Substitutions in a minibinder against L,D-transpeptidase

Target L,D-transpeptidase: MHISRRGFLAAAVSSAAAMGLRPEAWAEEPFAVNPKEAKAVEYKFQRRDMEFETNEPAGTIVIDAVKRFLYLVHGNGQATRYGVAVGKGAKAWTGEVIIKKKKEWPVWVPAPYHLEVKPDLAKWIPGGMPGGPDNPMGARALYLYKGEIDTINRIHGSAKPKEIGKKATAGCIGMLNVDVIDLYARWRLERGW

Starting binder: MKLIGDGNPYVKLYVMFKALNEKGEIEEQYITIDMPNDFSAKDLKQELEKKYKEVSKVSFMFL

Folding the sequences together gives this model.
């Protein structure tokens, strides 16, 4: 039997099911990612491709802490712009840093400062909080370094829609999970083999 | 990556590092310090070395 009408229809249903039941983010993630959050932020902070004149080379991430935008530069006057939340202490930070690694659903190890503020976090030492919905890093993290110094600052997920474009209560550069997943997939580690 | 800050010339840091204590043993140290908003890794290590010896494993958080 080559192909029957029912066999062909079953293949067509599978294709439709794949298109209808394969929301790319949640089908591929170990934990739920709500794609509807993309539209829950103020329109100007929703991800978009746009003209962006810059001298920065393609592949550069530019963060405007005042306007709360992150730009992934593509070259030829083009970028993808994302809305971000910027932590209170990070707003003044200026200059160049290097992203030395990136992680999916990262383990979060509370820093000594976090333990001083919330001693109950000591239960996560030394192993760290596993990745998941309660982890403040969310679905992705890009790790920021100043030369050889780990800055403990991350571009990370789990920002809530209401925090985008506003002051974050925690973290340095927060993004919606759906947005940081997109950035993570597009951004190539400079020394990545 | 390039960061464009808000123009405040200083950042307040919570700095974590290892250095010699008063007994001559390497120990974890935690301090709060202000740095220029565009400080380099070298600038921070030099600042720590004004008071501490055998500084290593430097990291920080913004406060």
């Amino acid at each position: 039997m080559h192909i029957s009408r029912r066999g062909f229809l079953a293949a067509a249903v599978s294709s439709a099911a794949a298109m209808g039941l394969r929301p790319e983010a949640w089908a591929e993630e170990p934990f739920a990612v709500n794609p509807k959050e993309a539209k829950a932020v103020e329109y100007k902070f929703q991800r978009r491709d746009m003209e962006f004149e810059t001298n920065e080379p393609a592949g550069t991430i530019v963060i405007d802490a005042v306007k709360r935008f992150l730009y992934l530069v593509h070259g030829n006057g083009q970028a993808t712009r994302y809305g971000v939340a910027v932590g209170k202490g990070a707003k003044a930070w200026t200059g160049e840093v290097i992203i030395k690694k990136k992680k999916e659903w990262p383990v979060w190890v509370p820093a000594p400062y976090h333990l001083e503020v919330k001693p109950d976090l000591a239960k996560w030492i030394p192993g760290g909080m596993p990745g998941g919905p309660d982890n403040p890093m969310g679905a992705r993290a890009l790790y920021l370094y100043k030369g050889e110094i780990d800055t403990i600052n991350r571009i990370h997920g789990s920002a809530k829609p209401k925090e985008i474009g506003k002051k974050a209560t925690a973290g340095c550069i927060g993004m919606l999970n759906v947005d940081v997943i997109d950035l993570y997939a597009r951004w190539r580690l400079e020394r990545g083999w | 990556m390039k960061l464009i800050g808000d123009g405040n010339p200083y950042v307040k840091l919570y700095v974590m590092f290892k250095a010699l204590n008063e007994k001559g043993e390497i120990e974890e140290q935690y301090i709060t310090i202000d740095m220029p908003n565009d400080f380099s890794a070298k600038d921070l290590k030099q600042e720590l070395e004004k008071k501490y010896k055998e500084v290593s494993k430097v990291s920080f958080m913004f406060l």

All structures and binding effects here are computed predictions, plausible guesses rather than measurements.

1. Met16Tyr changed a residue in the binder's second strand that rested against target Pro112. In our computational screen, it was predicted to leave binding about unchanged, so the starting design remained the current lead. The tyrosine kept that contact and also reached target Ala111 and Ile152, but touching more surface brought no evident benefit.

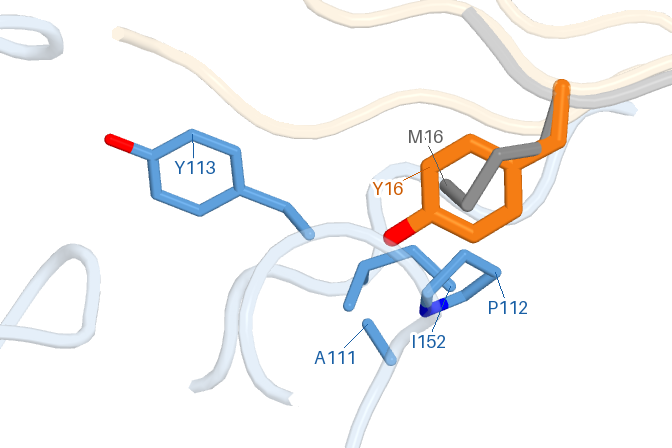
Met16Tyr, with the old side chain gray, the new one orange, and target Ala111, Pro112, Tyr113 and Ile152 blue. Throughout, dashed lines are the polar contacts of just the one model drawn; a bond that most other predictions lack is treated as absent in the text.

2. Asn37Asp placed a charge on a binder loop residue that lay against target Thr94 and hydrogen-bonded to it, backbone to backbone. This mutant was expected to bind more weakly than the current lead and was dropped. It could not be placed reliably on the target. Aspartate lacks asparagine's side-chain hydrogen-bond donor, which may have mattered here.

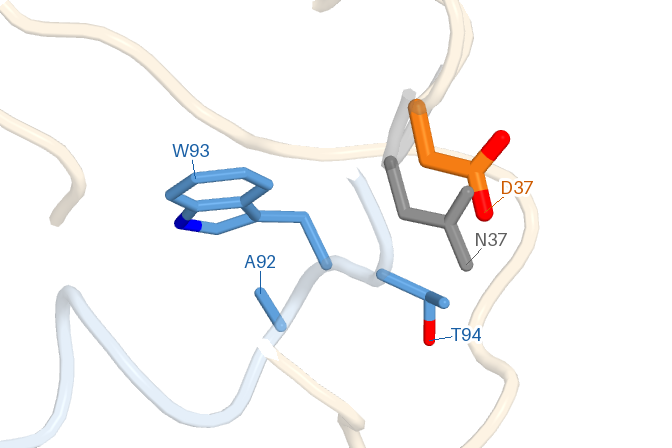
Asn37Asp beside target Ala92, Trp93 and Thr94.

3. Leu3Asp + Asp6Glu + Asn8Tyr + Asn37Thr altered the binder's first strand and loops. Leu3 had nestled among target Ile63, Trp93, Thr94 and Val97, while the loop residues touched target Lys91, Ala92 and Thr94. The resulting binder was predicted to engage the target less tightly than the current lead and was set aside. No dependable complex emerged. A charge among nonpolar side chains was a likely liability, though its effect was not isolated.

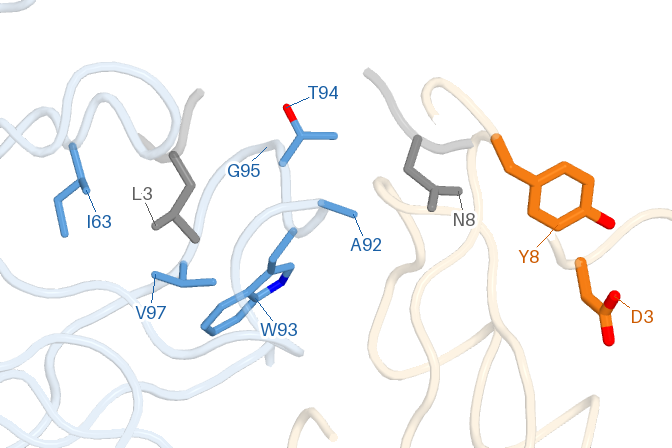
Leu3Asp and Asn8Tyr, overlaid on the earlier pose, near target Ile63, Ala92, Trp93 and Val97.

4. Lys2Pro replaced a first-strand residue that formed a salt bridge with target Glu56 and backbone hydrogen bonds with target Ile61 and Ile63. Its predicted effect on binding, judged against the current lead, was a large reduction, and it was discarded. The bound geometry was uncertain, but proline has no backbone NH and probably disrupted the strand pairing.

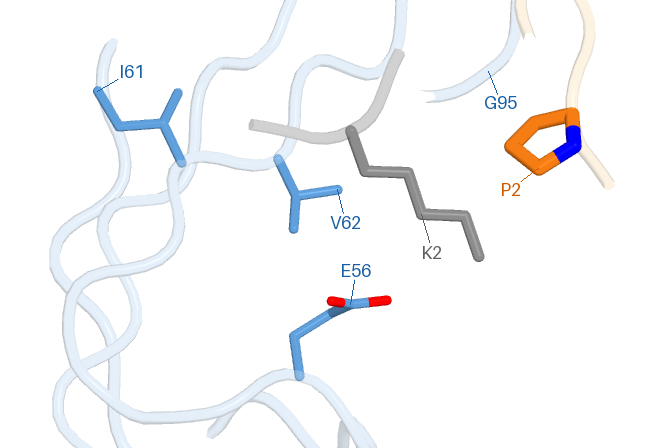
Lys2Pro, overlaid on the earlier pose, near target Glu56, Ile61 and Val62.

5. Met1His + Tyr14Ile + Tyr30Val changed three binder strands. Met1 had sat among target Ile61, Ile63, Val97, Ile99 and Leu144. Both tyrosines touched target Pro112, and Tyr14 also met target Tyr113 and Glu116. The combination was predicted to weaken binding and was not kept. With no trustworthy pose, a polar histidine in a hydrophobic site and the loss of the aromatic rings both remained possible causes.

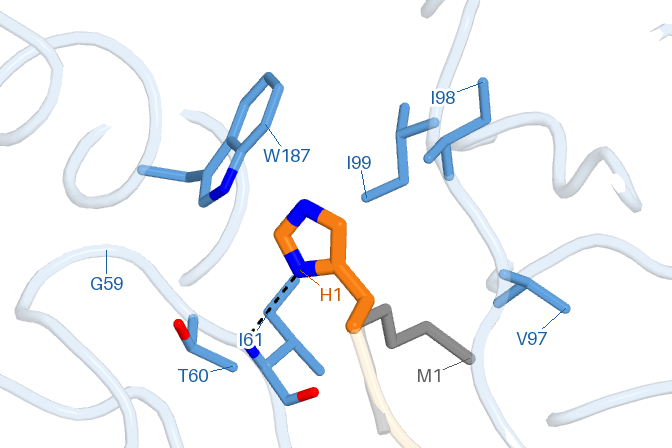
Met1His among target Ile61, Val97 and Ile99.

6. Leu3Ala shortened the first-strand side chain that contacted target Ile63, Trp93, Thr94 and Val97. The mutant was expected to show far weaker binding than the current lead, so leucine stayed. Its placement was unresolved. Since alanine can make the same backbone hydrogen bonds, the loss pointed to a need for hydrophobic bulk.

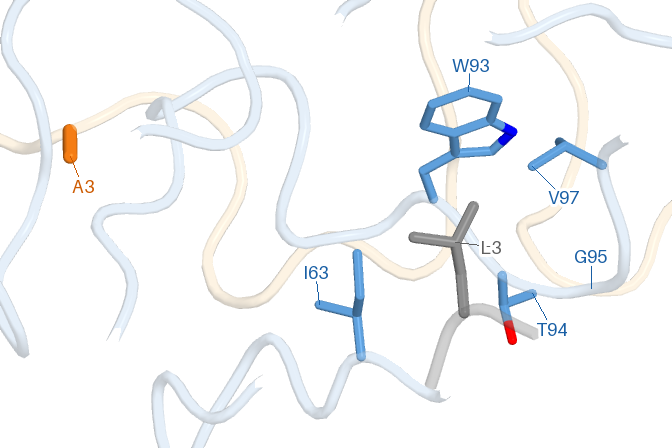
Leu3Ala, overlaid on the earlier pose, with target Ile63, Trp93 and Val97.

7. Asp6Ala + Phe39Ile + Phe62Pro + Leu63Gln changed binder loop residues. Asp6 had touched target Lys91 and Ala92, Phe39 target Lys146, and Leu63 target Tyr113, while Phe62 lay against target Gly89, Ala90, Trp93 and Asn153. This binder was predicted to hold the target far less tightly than the current lead and was rejected. It had no reliable bound arrangement. Losing the ring at position 62 was one plausible cause among several.

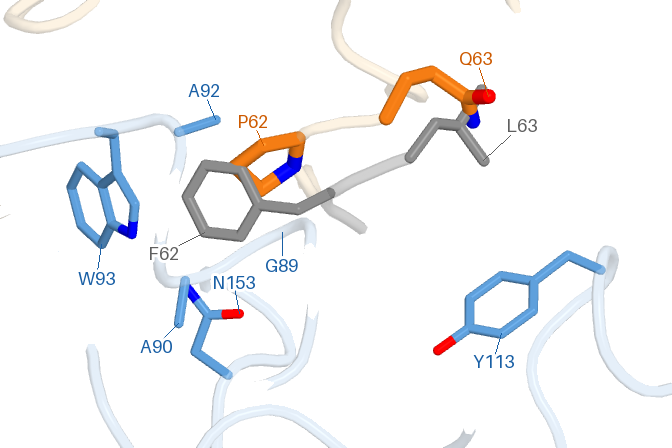
Phe62Pro and Leu63Gln near target Gly89, Trp93, Tyr113 and Asn153.

8. Met61Phe replaced a fourth-strand residue lying against target Tyr113, His114 and Ile152. The computed effect was a large reduction in binding relative to the current lead, which was retained. The new contacts could not be established, but a broad, rigid ring may not have fitted where flexible methionine did.

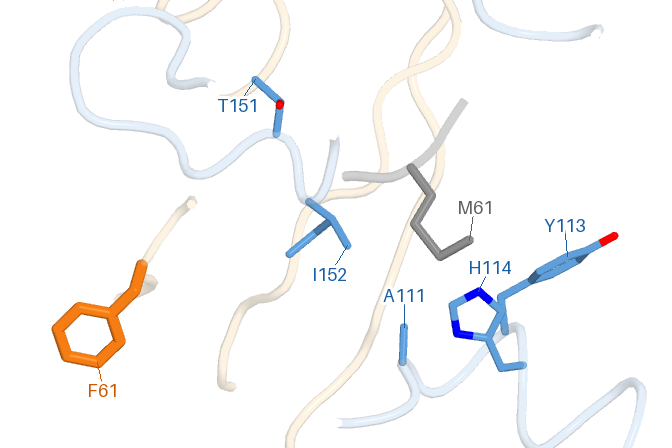
Met61Phe, overlaid on the earlier pose, beside target Tyr113, His114 and Ile152.

9. Val11Thr exchanged a methyl for a hydroxyl on a second-strand residue touching target Ala92. It was predicted to weaken binding and was dropped. No firm pose was obtained. Because the two side chains are similar in shape, added polarity was the likelier explanation.

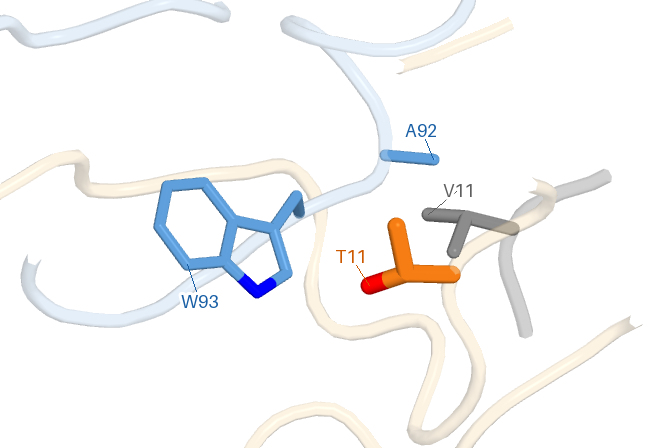
Val11Thr next to target Ala92 and Trp93.

10. Phe62Trp enlarged the ring near the binder's C-terminus that met target Gly89, Ala90, Trp93 and Asn153. The mutant was expected to bind more strongly and became the current lead. Tryptophan preserved those contacts, reached target Val97 and added a hydrogen bond from its backbone to target Asn153. The larger ring probably filled this site more completely.

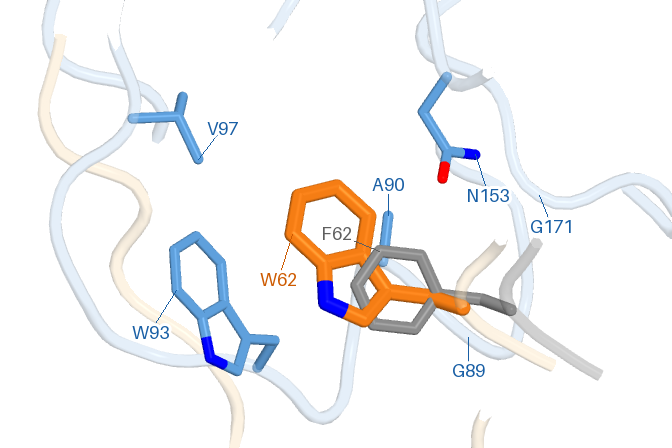
Phe62Trp among target Gly89, Ala90, Trp93, Val97 and Asn153.

11. Leu3Phe + Phe60Leu + Leu63Ile exchanged hydrophobic binder residues. In the current lead, Leu3 touched target Ile63 and Trp93, Phe60 met target Lys146, Ile149 and Thr151, and Leu63 contacted target Gly89 and Tyr113. This binder was predicted to engage the target about as tightly as the current lead and was not adopted. Binder Phe3 additionally reached target Val97, Leu144 and Ile173, whereas position 60 lost target Lys146 and position 63 lost its backbone bond to target Gly89. Gains and losses may have cancelled.

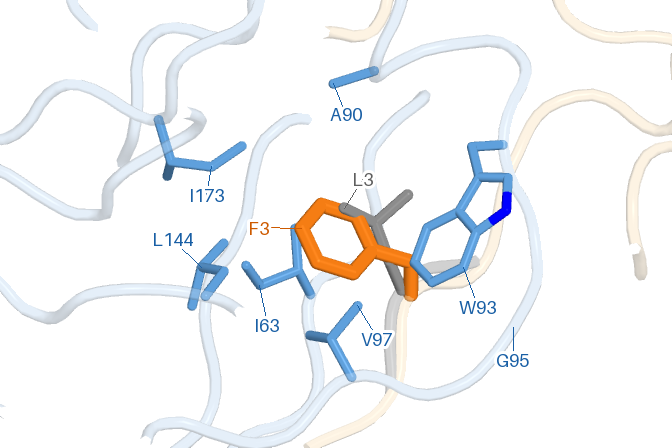
Leu3Phe among target Ile63, Trp93, Val97, Leu144 and Ile173.

12. Ala41Asn changed a residue in the binder's first helix that touched target Ile149. The predicted effect on binding was an improvement, making this mutant the current lead. Asparagine kept that contact and hydrogen-bonded to both the backbone and side chain of target Lys146, against which binder Phe39 now also rested. The amide apparently supplied polar partners that a methyl could not.

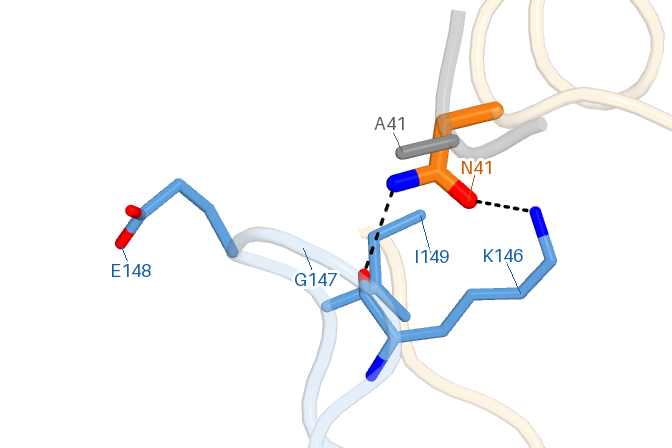
Ala41Asn beside target Lys146 and Ile149.

13. Asn41Gly + Met61Gln + Trp62Phe + Leu63Ile removed the binder's amide at target Lys146 and its indole at target Trp93 and Val97, and changed two neighbours of target Tyr113. The set was predicted to weaken binding greatly and was discarded. Gly41 lost the bonds to target Lys146, Phe62 kept only target Gly89 and Trp93, and Ile63 merely grazed target Gly89. Gln61 hydrogen-bonded to target Tyr113 but lost target His114 and Ile152. Several of these losses probably contributed.

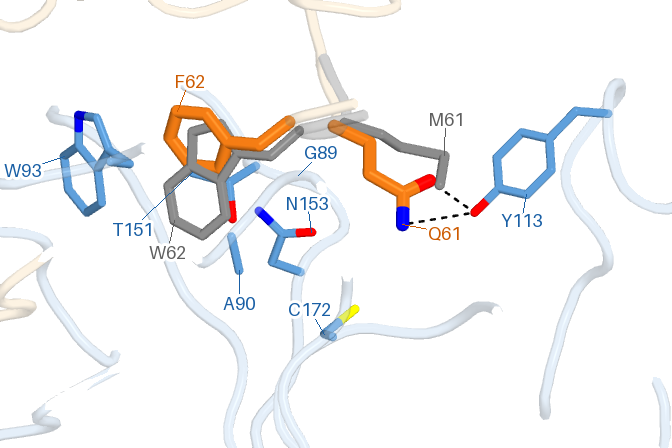
Trp62Phe and Met61Gln near target Gly89, Trp93, Tyr113 and Asn153.

14. Tyr14Phe removed the hydroxyl from a second-strand residue that lay against target Pro112 and Tyr113 and hydrogen-bonded to target Glu116. Binding was expected to be on par with the current lead, which stayed unchanged. The ring lost only target Glu116, suggesting that this hydrogen bond contributed little.

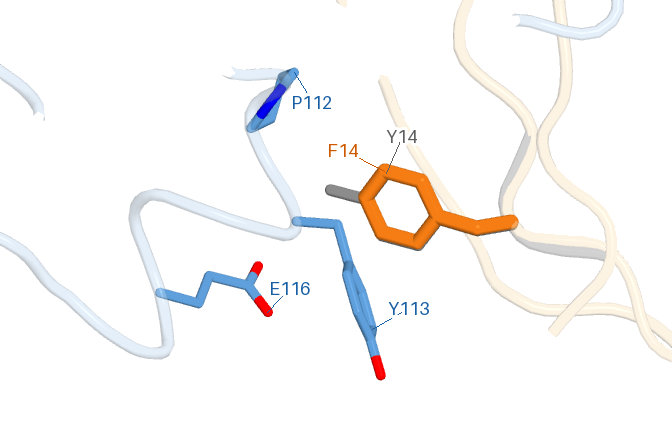
Tyr14Phe with target Pro112, Tyr113 and Glu116.

15. Asn37Lys + Asn41Glu + Trp62Phe replaced two binder amides with charges and shrank the ring beside target Trp93 and Val97. In the current lead, Asn37 hydrogen-bonded to the backbone of target Ala92 and Thr94, and Asn41 to target Lys146. This binder was predicted to engage the target far less tightly and was rejected. Its pose was too uncertain to interpret, although it undid both earlier gains and removed an amide suited to bonding with backbone.

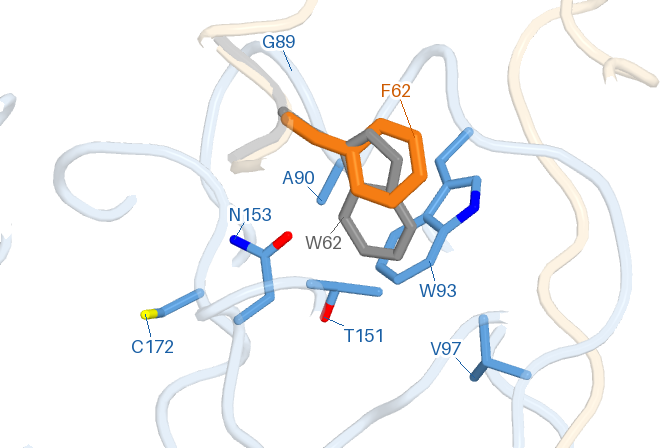
Trp62Phe among target Ala90, Trp93, Val97 and Asn153.

16. Tyr14Phe + Phe60Met + Met61Ser + Leu63Phe removed the binder hydroxyl facing target Glu116 and reworked the C-terminal segment. Phe60 had touched target Lys146, Ile149 and Thr151, Met61 target Tyr113, His114 and Ile152, and Leu63 target Gly89 and Tyr113. The computed effect on binding was an improvement, and all four entered the current lead. Ser61 hydrogen-bonded to target Asn153, Met60 added a backbone bond to target Ile152, and binder Trp62 reached target Leu144 and Thr151. Phe63 kept leucine's contacts, while Phe14 again lost target Glu116. A smaller residue at 61 may have let the strand settle closer, but no single substitution could be credited.

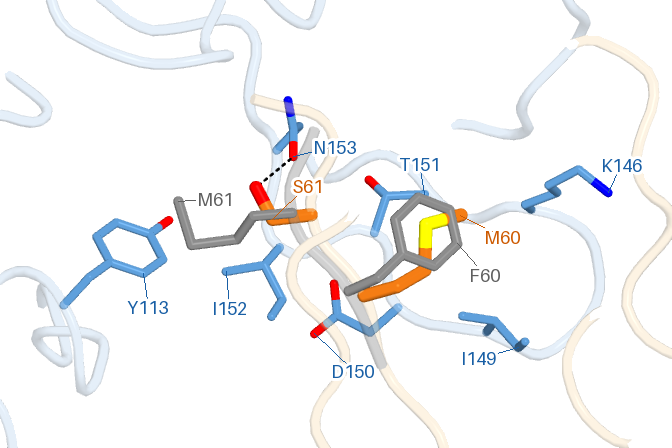
Phe60Met and Met61Ser near target Lys146, Ile149, Ile152 and Asn153.

17. Lys2Arg + Asp6Glu + Lys45Ile changed the binder's salt-bridge partner for target Glu56, a loop residue against target Lys91, and a helix residue with no persistent target contact. The combination was predicted to strengthen binding over the current lead and was kept. Arg2 preserved the strand pairing and moved its salt bridge to target Glu96. Glu6 gained a salt bridge to target Lys91, while Ile45 made no steady contact. The longer charged side chains may have reached partners more easily, though their effects were not separated.

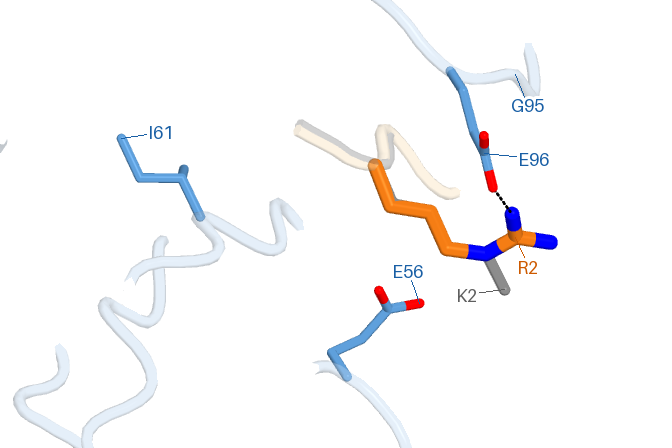
Lys2Arg with target Glu56, Ile61 and Glu96.

The best design carried Lys2Arg + Asp6Glu + Tyr14Phe + Ala41Asn + Lys45Ile + Phe60Met + Met61Ser + Phe62Trp + Leu63Phe. It was predicted to bind far better than the start, with a confidently modelled interface.

Final binder: MRLIGEGNPYVKLFVMFKALNEKGEIEEQYITIDMPNDFSNKDLIQELEKKYKEVSKVSMSWF

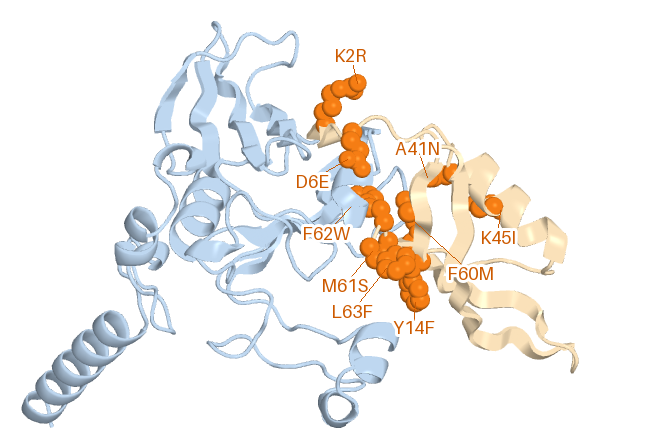
The final complex, with the target pale blue, the binder pale orange and side chains differing from the start as orange spheres.

The predictions favored a binder that paired its backbone with the target in two places: positions 1 to 4 along target Ile61 to Ala65 and Gly95 to Val97, and position 60 along target Asp150 and Ile152. They favored sizeable hydrophobic side chains at binder position 3 and probably 1, nonpolar valine at 11, tryptophan at 62, and asparagines at 37 and 41 to bond with the target's backbone. Methionine at 60, serine at 61, arginine at 2 and glutamate at 6 were supported only in combinations. Position 14 accepted tyrosine or phenylalanine, and 16 methionine or tyrosine. The predictions argued against proline at binder position 2, a small or probably a charged residue at 3, threonine at 11, aspartate at 37 and a bulky ring at 61.